# Reading a nanobody interface on a bacterial oxidoreductase, one change at a time

What does the binder cover? It sits on a patch where several helices meet a few loops. The middle of the patch is greasy, lined with leucine, phenylalanine and valine. Around it lie a histidine, a positively charged lysine, an acidic helix end and a loop whose backbone is open to hydrogen bonds.

The target is a pyridine nucleotide-disulfide oxidoreductase from Bacteria, perhaps only one domain of it. The binder is a nanobody, numbered sequentially along the chain shown. Nothing here was measured in a lab: the structures are computed, and each effect is called from how a structure prediction model rates the interface.

Target sequence: MIENIVPESALVNEKLKEELISFFHKLEEEIILKAVIDMEKEKGRELAGFLAVIATLNKKIHFEAYSEKERECVPELDATYLPVVGMYKDGKYAGVAFHGVPGGQEINSFVLAMYNLAGPGQEISCQTIKEIQKLKKTNIKICVSLSCHYCPKVVTACQRIAILNNEIEGEMLDASLYEELISKFKIERVPLMIINDQDVYAGSKTMEEIIEIIKNSEKNNETYTHCTK

Starting nanobody: DVQLQASGGGSVQAGGSLRLSCVASQNLLNFFSMGWYRQVPGSQRERVALIGIFNSSYAGSVEGRFTISRDNAKNSIYLQMNNLKPEDSAVYYCRAETERDYWGQGTQVTVSS

The predicted pose of the binder on its target:
């Protein structure tokens, strides 16, 4: 583990710190933020400092930093796209990850993910919960821009689904950091969802629309048919 | 189900001020985002201001004149509109986003020269 990370972040001024402290009083359970970080890269140092600050704001928030060489200590996290942080509760990965530094508009996504995982959570209908719990194993990558006003809606919805169904993973990716991803999926606008590294859906989506997209992806990937694409 | 009650519209002379209010039937933390939109007849609704937990954003035409705010204890958001212009005349709608989008009924703002 990387130790003695200085808890400093340009993203967390004194006003935001006060608001976060007040917000984090709503946390009910302990959460571990586990990150894979290259401290020789600027974005790695930025994420390390940010998470170290966040962990100082409430005793229920714990931070563990791993070097790239230590990535096998956190096998749940996709270390292809560094830096990355994942959220863990009760020793288990919640299927919630952020690639890059969740600043700008994405601070809202980051904080809401913690509230949904380890706090009372945003209210959601029983019918929608039942639909979510029927969903089969799915990876969702959500490509964002930190200045995108509509991106947090999609990130938060996907990660709420992942929190409610351990077969679902919702990963935010700052599109500005990962040129290979942009080229592979021809990312032209955000938010953009990538389902199981195959199917691409651009634009803002409601949670209901996201659930329907996931259901349609399951039909295309049913194993007993042995169809490949 | 989410209900949004918008109020505070009215008629004012150019250069005047108005404060719009939107009261939600639920805790504001239940929403992914909230904001104000406006519509003139024959046009699409346009974004005026959005507010998240920690930040806000504005359409360029209102920046510096309008301020969005929230009061979690009252389940309310507000739009303080200063230095109003005739082109600000519209029906103003509040919006809250959860698993789907919800809209208030709208409140008319009329700015005369």
């Amino acid at each position: 583990m990387i130790e003695n990370i200085v808890p400093e972040s340009a993203l967390v001024n004194e006003k935001l710190k006060e608001e976060l402290i007040s917000f984090f009083h709503k946390l009910e359970e302990e959460i571990i933020l586990k990150a894979v970080i290259d401290m020789e890269k600027e974005k790695g140092r930025e994420l390390a400092g940010f998470l170290a600050v966040i962990a100082t704001l409430n005793k229920k928030i714990h931070f563990e930093a791993y070097s790239e060489k230590e990535r096998e200590c956190v096998p749940e996290l996709d270390a292809t796209y560094l830096p990355v942080v994942g959220m863990y509760k009760d020793g288990k990965y919640a299927g919630v990850a952020f690639h890059g530094v969740p600043g700008g508009q994405e601070i809202n996504s980051f904080v809401l993910a913690m509230y949904n995982l380890a706090g009372p959570g945003q209210e959601i209908s029983c019918q929608t919960i039942k639909e979510i719990q029927k969903l089969k194993k799915t990876n969702i990558k959500i490509c964002v821009s930190l200045s995108c006003h509509y991106c947090p809606k999609v990130v938060t919805a996907c990660q709420r689904i992942a929190i409610l169904n351990n077969e679902i993973e919702g990963e935010m990716l700052d599109a500005s950091l990962y040129e290979e991803l942009i080229s592979k999926f021809k990312i032209e606008r955000v938010p953009l969802m990538i389902i199981n590294d195959q199917d691409v859906y651009a634009g803002s989506k409601t949670m209901e629309e996201i659930i329907e997209i996931i259901k349609n992806s399951e039909k295309n990937n049913e194993t007993y048919t042995h169809c490949t694409k | 189900d989410v209900q949004l009650q918008a109020s505070g519209g009215g008629s004012v002379q150019a250069g005047g001020s108005l404060r719009l209010s939107c009261v939600a039937s639920q805790n504001l933390l239940n929403f992914f985002s909230m904001g104000w939109y406006r519509q003139v007849p024959g046009s699409q609704r346009e974004r005026v201001a959005l507010i998240g937990i920690f930040n806000s954003s504005y359409a360029g035409s209102v920046e510096g004149r309008f301020t969005i705010s929230r009061d979690n204890a009252k389940n309310s958001i507000y739009l303080q509109m200063n230095n109003l212009k005739p082109e600000d005349s519209a029906v103003y709608y509040c919006r809250a986003e959860t698993e789907r989008d919800y809209w208030g009924q709208g409140t008319q703002v009329t700015v005369s020269s």

How does the starting design hold on? In the model, CDR2 supplies the greasy center: F54 reaches target residues L16, L20, F23 and V111, with I53 beside it on F23 and L112. CDR1 lies along the target's Q122 and E123, and CDR3 brings charged residues to K153 and E208. Each trial below alters the parent, meaning the best design so far.

## 1. L50Y

What if L50 in CDR2, which packs against the target's H149, becomes tyrosine? The modelled interface deteriorates sharply, and the parent stays. Y50 has no position the model is sure of, and the contact with H149 is no longer reliable. Tyrosine is bulkier and more polar than leucine, so it probably does not fit the space leucine fills.

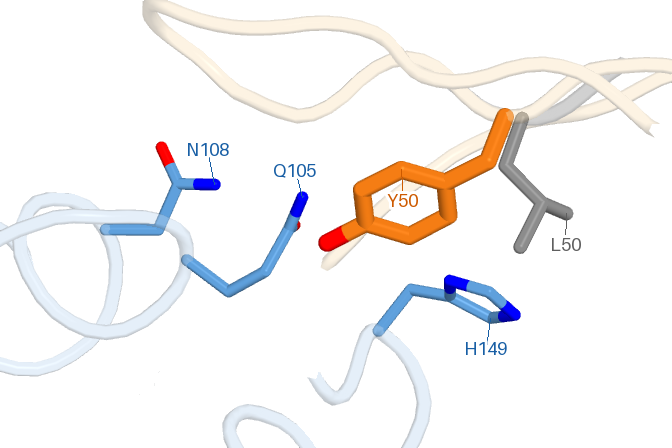
Close-up of L50Y, with the old side chain in gray, the new one in orange and target residues Q105, N108 and H149 in blue. The close-ups each come from a single predicted structure, whose polar contacts are dashed; the discussion ignores those that don't recur across predictions.

## 2. R100Y

Can an aromatic ring replace R100 in CDR3, whose positive charge forms a salt bridge with the target's E208? Here the change gives a poorer predicted binder, and R100 is kept. The model does not settle on a place for Y100. Tyrosine carries no positive charge to pair with E208, which is the likely cost.

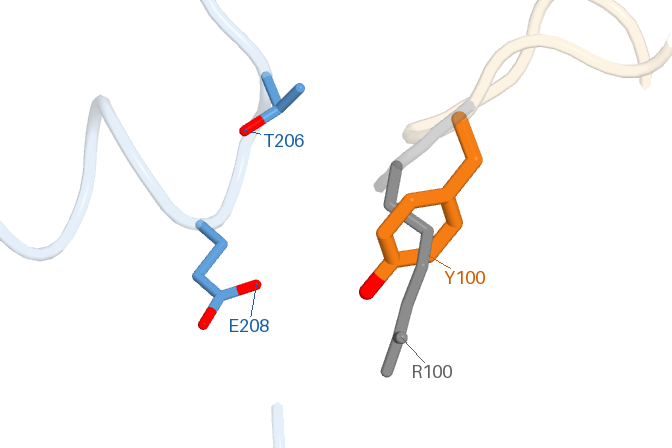
Close-up of R100Y near target residues T206 and E208.

## 3. R100N

Would a small polar residue do better at the same position, where R100 still pairs with the target's E208? Predicted binding is again reduced, so the parent is unchanged. N100 is also left without a dependable position. Asparagine can form hydrogen bonds but is neutral, so the loss of the charge pair again seems the simplest explanation.

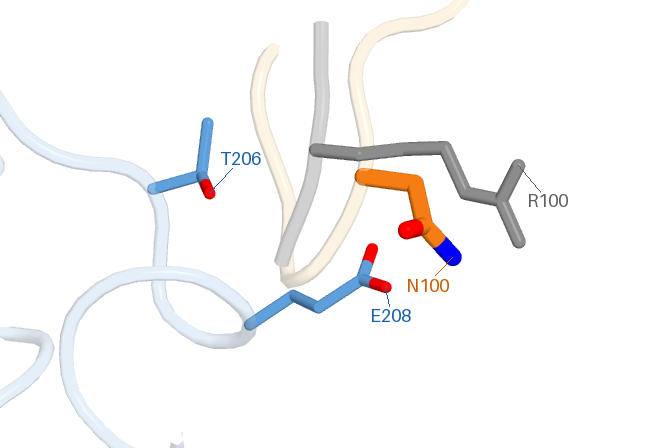
Close-up of R100N near target residues T206 and E208.

## 4. L29Q, F54V and R100K

What happens when three contact residues change together? L29 in CDR1 packs on the target's F23, K26 and Y115, and its backbone hydrogen-bonds to Q122. F54 fills the greasy center, and R100 pairs with E208. The changes are L29Q, F54V and R100K.

Computed binding goes down, and none of the three is kept. Q29 touches only K26, V54 keeps just L16 and I107 of its packing partners, and K100 finds no lasting partner despite its positive charge. Less greasy surface is buried, which probably hurts, but the trial cannot divide the blame.

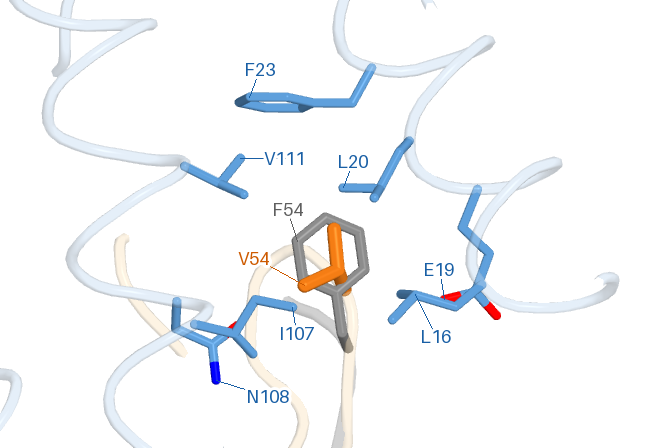
Close-up of F54V near target residues L16, E19, L20, F23, I107, N108 and V111.

## 5. E97Q

Does the negative charge of E97 matter? This CDR3 residue packs on the target's K153, and glutamine keeps nearly the same size while removing the charge. The result is a poorer predicted binder, and E97 stays. Q97 is not placed with confidence. Since size barely changes, the lost attraction between an acid and a lysine is a reasonable suspect.

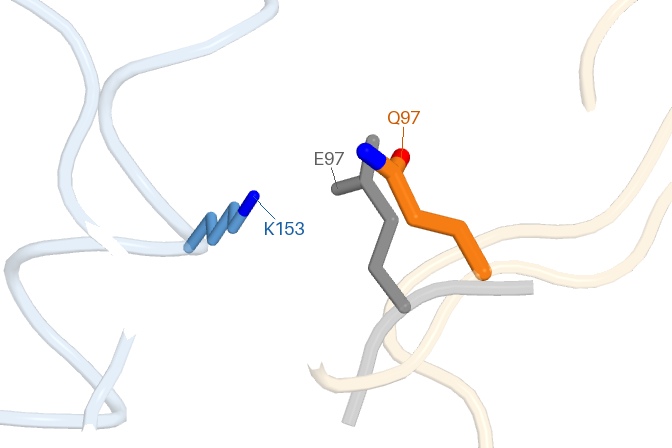
Close-up of E97Q near target residue K153.

## 6. N30R, I53L and S57I

How much do three neighboring contacts tolerate at once? The side chain of N30 in CDR1 hydrogen-bonds to the backbone of the target's E123. In CDR2, I53 packs on F23 and L112 while its backbone bonds to N108, and S57 hydrogen-bonds to H149. They become R30, L53 and I57.

The modelled interface deteriorates, and the parent remains. None of the new side chains has a trustworthy position. S57I certainly removes a hydroxyl that had a polar partner, but whether that change or another does the damage is not isolated.

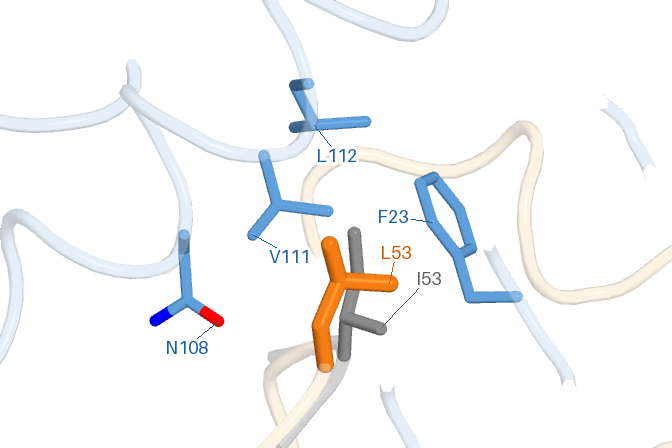
Close-up of I53L near target residues F23, N108, V111 and L112.

## 7. L29V, N30D and G52L

Can CDR1 be trimmed while CDR2 gains bulk? L29 packs on the target's F23, K26 and Y115, N30 bonds to the backbone of E123, and G52 in CDR2 only grazes N108. The changes are L29V, N30D and G52L.

Predicted binding is improved, and all three are carried into the new parent. V29 keeps F23, Y115 and the backbone bond to Q122. D30 keeps its bond to the E123 backbone, although its charge sits near that residue's like charge. L52 now packs on N108 and P152. The added greasy surface at position 52 may help, but credit belongs to the set.

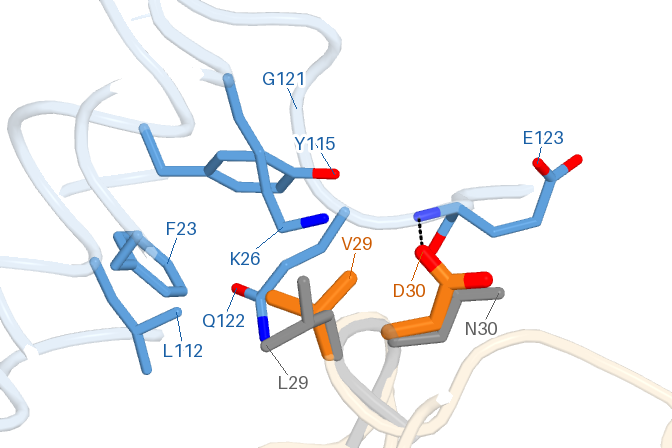
Close-up of L29V and N30D near target residues F23, K26, L112, Y115, G121, Q122 and E123.

## 8. D30T

Is the acid at position 30 useful, given that it lies close to the target's acidic E123? D30 hydrogen-bonds through its side chain to the E123 backbone, and threonine removes the charge. Predicted binding is reduced, so D30 stays.

T30 still packs on E123, but the side-chain bond is gone, replaced by one from the binder's own backbone to Q122. R100 even regains its salt bridge with E208, without rescuing the result. Losing the side-chain bond probably outweighs relief from the like charges.

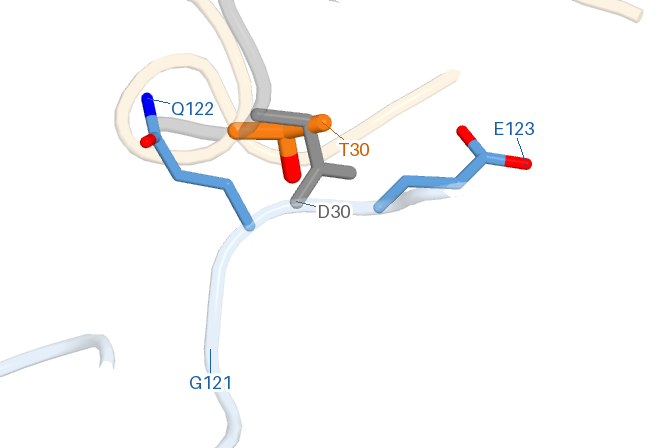
Close-up of D30T near target residues G121, Q122 and E123.

## 9. R100Y

Does tyrosine at position 100 fare differently in this parent? R100 now has no lasting contact with the target, unlike in the starting design. Predicted binding is essentially unchanged, and the parent keeps its arginine. Y100 only grazes T128 and E208. With no firm charge pair to lose, the swap plausibly costs little.

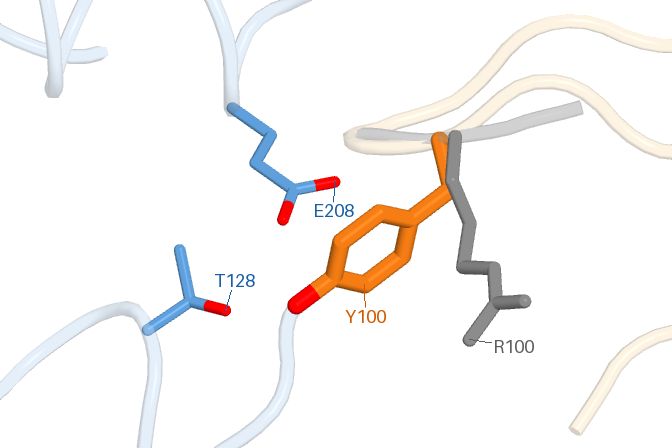
Close-up of R100Y near target residues T128 and E208.

## 10. R100N

And asparagine, at that same unengaged R100? Computed binding stays level, and the change is not adopted. N100 makes no steady contact either, while N55 in CDR2 loses its packing on the target's Q105. That small shift has little predicted consequence, in keeping with a position that contributes little in this parent.

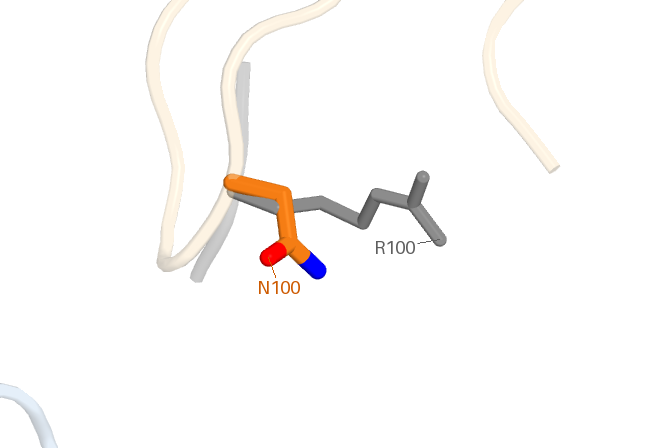
Close-up of R100N, with the old binder laid onto the new pose and no target residue close enough to be drawn.

## 11. D30N, F32L and E97Q

Can three contact residues change without harm? D30 bonds to the E123 backbone, F32 in CDR1 packs on the target's K153, T156 and A157, and E97 forms a salt bridge with K153. They become N30, L32 and Q97.

The modelled interface holds steady, and the parent is retained. N30 preserves the bond to E123, L32 still packs on K153 and T156, and Q97 touches K153 without the charge pair. Elsewhere, E99 gains a hydrogen bond to the backbone of S125, and R100 packs on E208. Gains and losses may offset each other, though the trial cannot show which ones count.

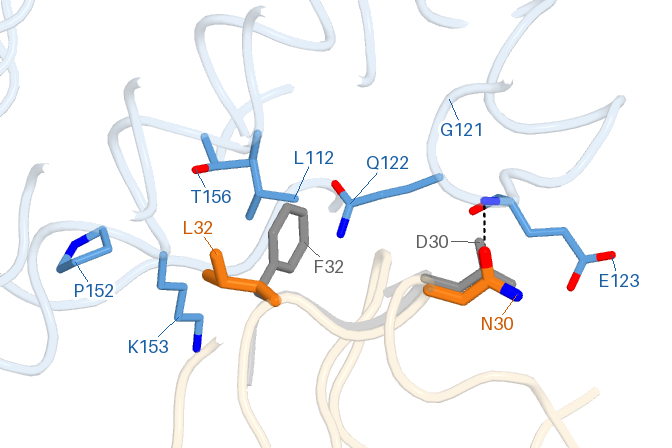
Close-up of F32L and D30N near target residues L112, G121, Q122, E123, P152, K153 and T156.

## 12. D30H, E99N and R100N

What if CDR1 and CDR3 both lose acids? D30 holds the E123 backbone, E99 lies loosely among several target residues from I124 to E208, and R100 has no steady partner. The changes are D30H, E99N and R100N.

This is a poorer predicted binder, and the parent stands. H30 still bonds to the E123 backbone, N99 packs on M207, and N100 remains unattached. R100N alone made no difference in this parent, so suspicion falls on the other two or on the combination. The contacts do not say which.

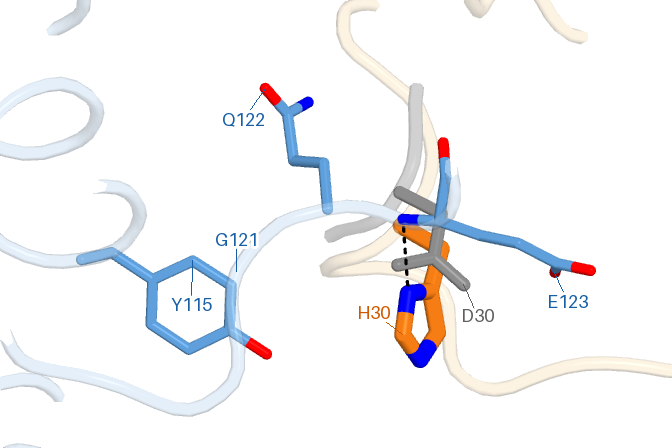
Close-up of D30H near target residues Y115, G121, Q122 and E123.

## 13. T98G

Can a residue that touches nothing still matter? T98 in CDR3 has no steady contact with the target, and glycine removes its side chain altogether. The modelled interface improves greatly, and G98 joins the parent.

G98 makes no contact itself. Around it, though, E99 gains hydrogen bonds to both the side chain and the backbone of the target's S125, and F32 packs on Q122. Glycine allows a backbone more freedom, so the loop may settle more easily, but the contacts alone do not prove it.

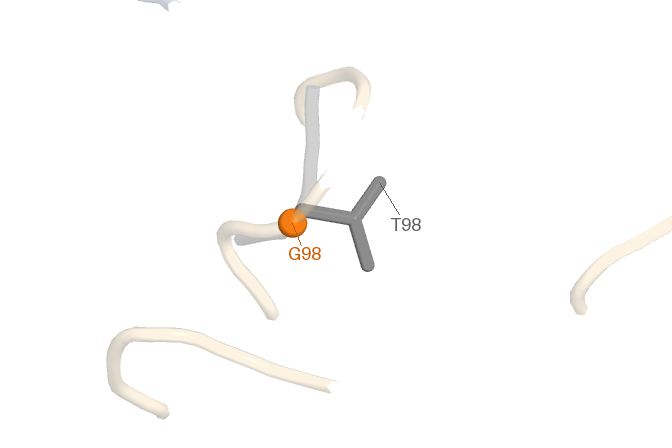
Close-up of T98G, with no target residue close enough to be drawn.

## 14. V29P, D30S and F54Y

How does the binder respond when CDR1 and the greasy center change together? V29 packs on F23 and Y115, D30 bonds to the E123 backbone, and F54 is buried among L16, L20, I107 and V111. They become P29, S30 and Y54.

Computed binding goes down, and the parent is kept. The whole pose differs: P29 packs on E19, S30 hydrogen-bonds to E19, and Y54 has no steady contact. Tyrosine's hydroxyl may suit a greasy pocket badly, but with the binder moved, no single change can be blamed.

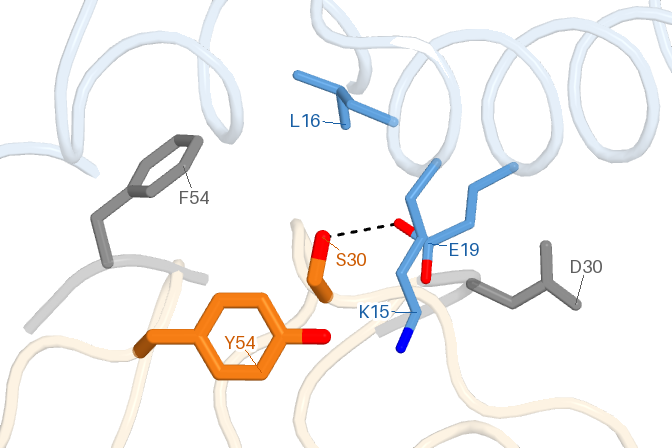
Close-up of F54Y and D30S, with the old binder laid onto the new pose, near target residues K15, L16 and E19.

## 15. V29L, F32H and R100G

What if position 29 returns to leucine while two others change? V29 packs on F23 and Y115, F32 packs on Q122, K153, T156 and A157, and R100 grazes E208. The changes are V29L, F32H and R100G.

The outcome is a poorer predicted binder, and nothing is adopted. L29 regains K26 and keeps its other contacts, but H32 packs only on K153, and G100 touches nothing steadily. Histidine is more polar than phenylalanine, which may explain the thinner packing, though the three changes remain untested apart.

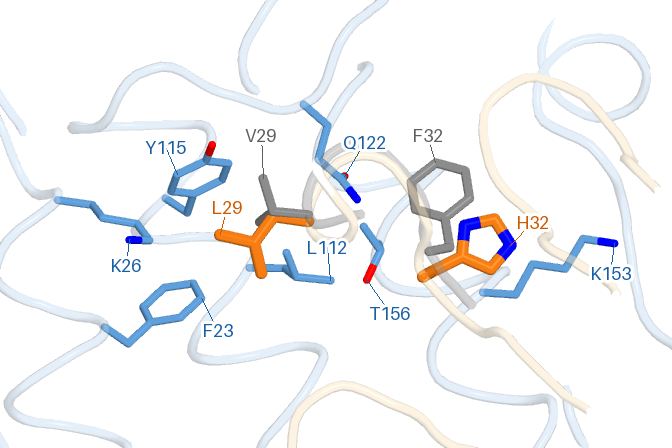
Close-up of V29L and F32H near target residues F23, K26, L112, Y115, Q122, K153 and T156.

## 16. F32I

Does position 32 need an aromatic ring at all? F32 packs on the target's Q122, K153, T156 and A157, and isoleucine is smaller but still greasy. Predicted binding improves, and I32 is carried forward.

I32 gives up Q122 and A157 but packs on L112 and P152, keeping K153 and T156. D101 in CDR3 also gains a salt bridge with K153. A compact greasy side chain seems to suit this spot, and the new charge pair may contribute.

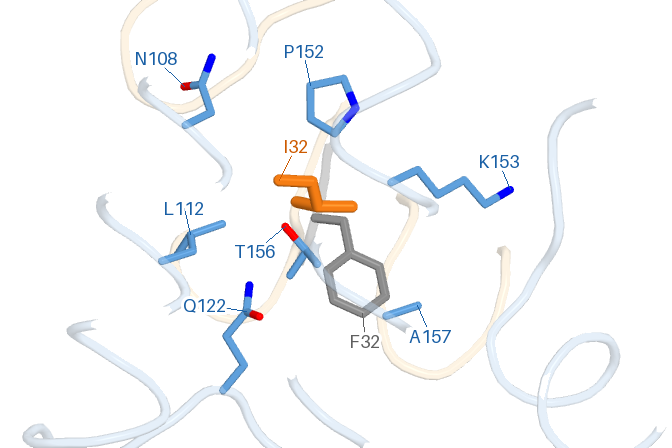
Close-up of F32I near target residues N108, L112, Q122, P152, K153, T156 and A157.

## Where does the design end up?

The overall best is the design from trial 16, a far better predicted binder than the start. It carries L29V, N30D, F32I, G52L and T98G.

Final nanobody: DVQLQASGGGSVQAGGSLRLSCVASQNLVDFISMGWYRQVPGSQRERVALILIFNSSYAGSVEGRFTISRDNAKNSIYLQMNNLKPEDSAVYYCRAEGERDYWGQGTQVTVSS

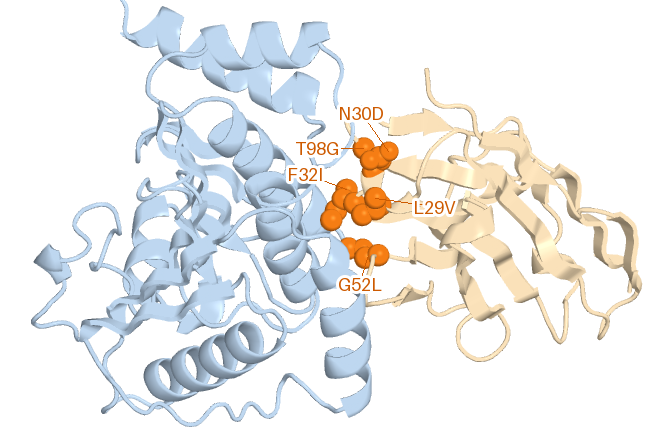
The whole final complex, with the target in pale blue, the binder in pale orange and the side chains that differ from the start as orange spheres.

## What does this target want from a binder?

The predictions favor a greasy CDR2 core. F54 fills the pocket beside I53, and the trials that changed either fared worse, though always alongside other changes. L50 has firmer support, since tyrosine alone was strongly unfavorable. L52 arrived in a successful set, so its own share is unknown.

In CDR1, they favor a compact greasy residue at 32, where isoleucine alone improved on phenylalanine. At 30, they favor a side chain that holds the E123 backbone: aspartate beat threonine directly, and asparagine was tolerated within a set. That bond is not sufficient, because a set containing histidine kept it and still fared worse. Valine at 29 works, but was never tested alone.

In CDR3, the predictions favor glycine at 98 and acids facing K153. Losing E97's charge hurt in the starting design but was tolerated later within a set, so its value depends on context. Position 100 does too: arginine matters when it pairs with E208, and much less when it does not.

What should be avoided? The predictions speak against tyrosine at 50 and threonine at 30, and more tentatively against polar or shrunken replacements in the greasy center. They also suggest looking beyond direct contacts, since the change at 98 helped greatly without touching the target.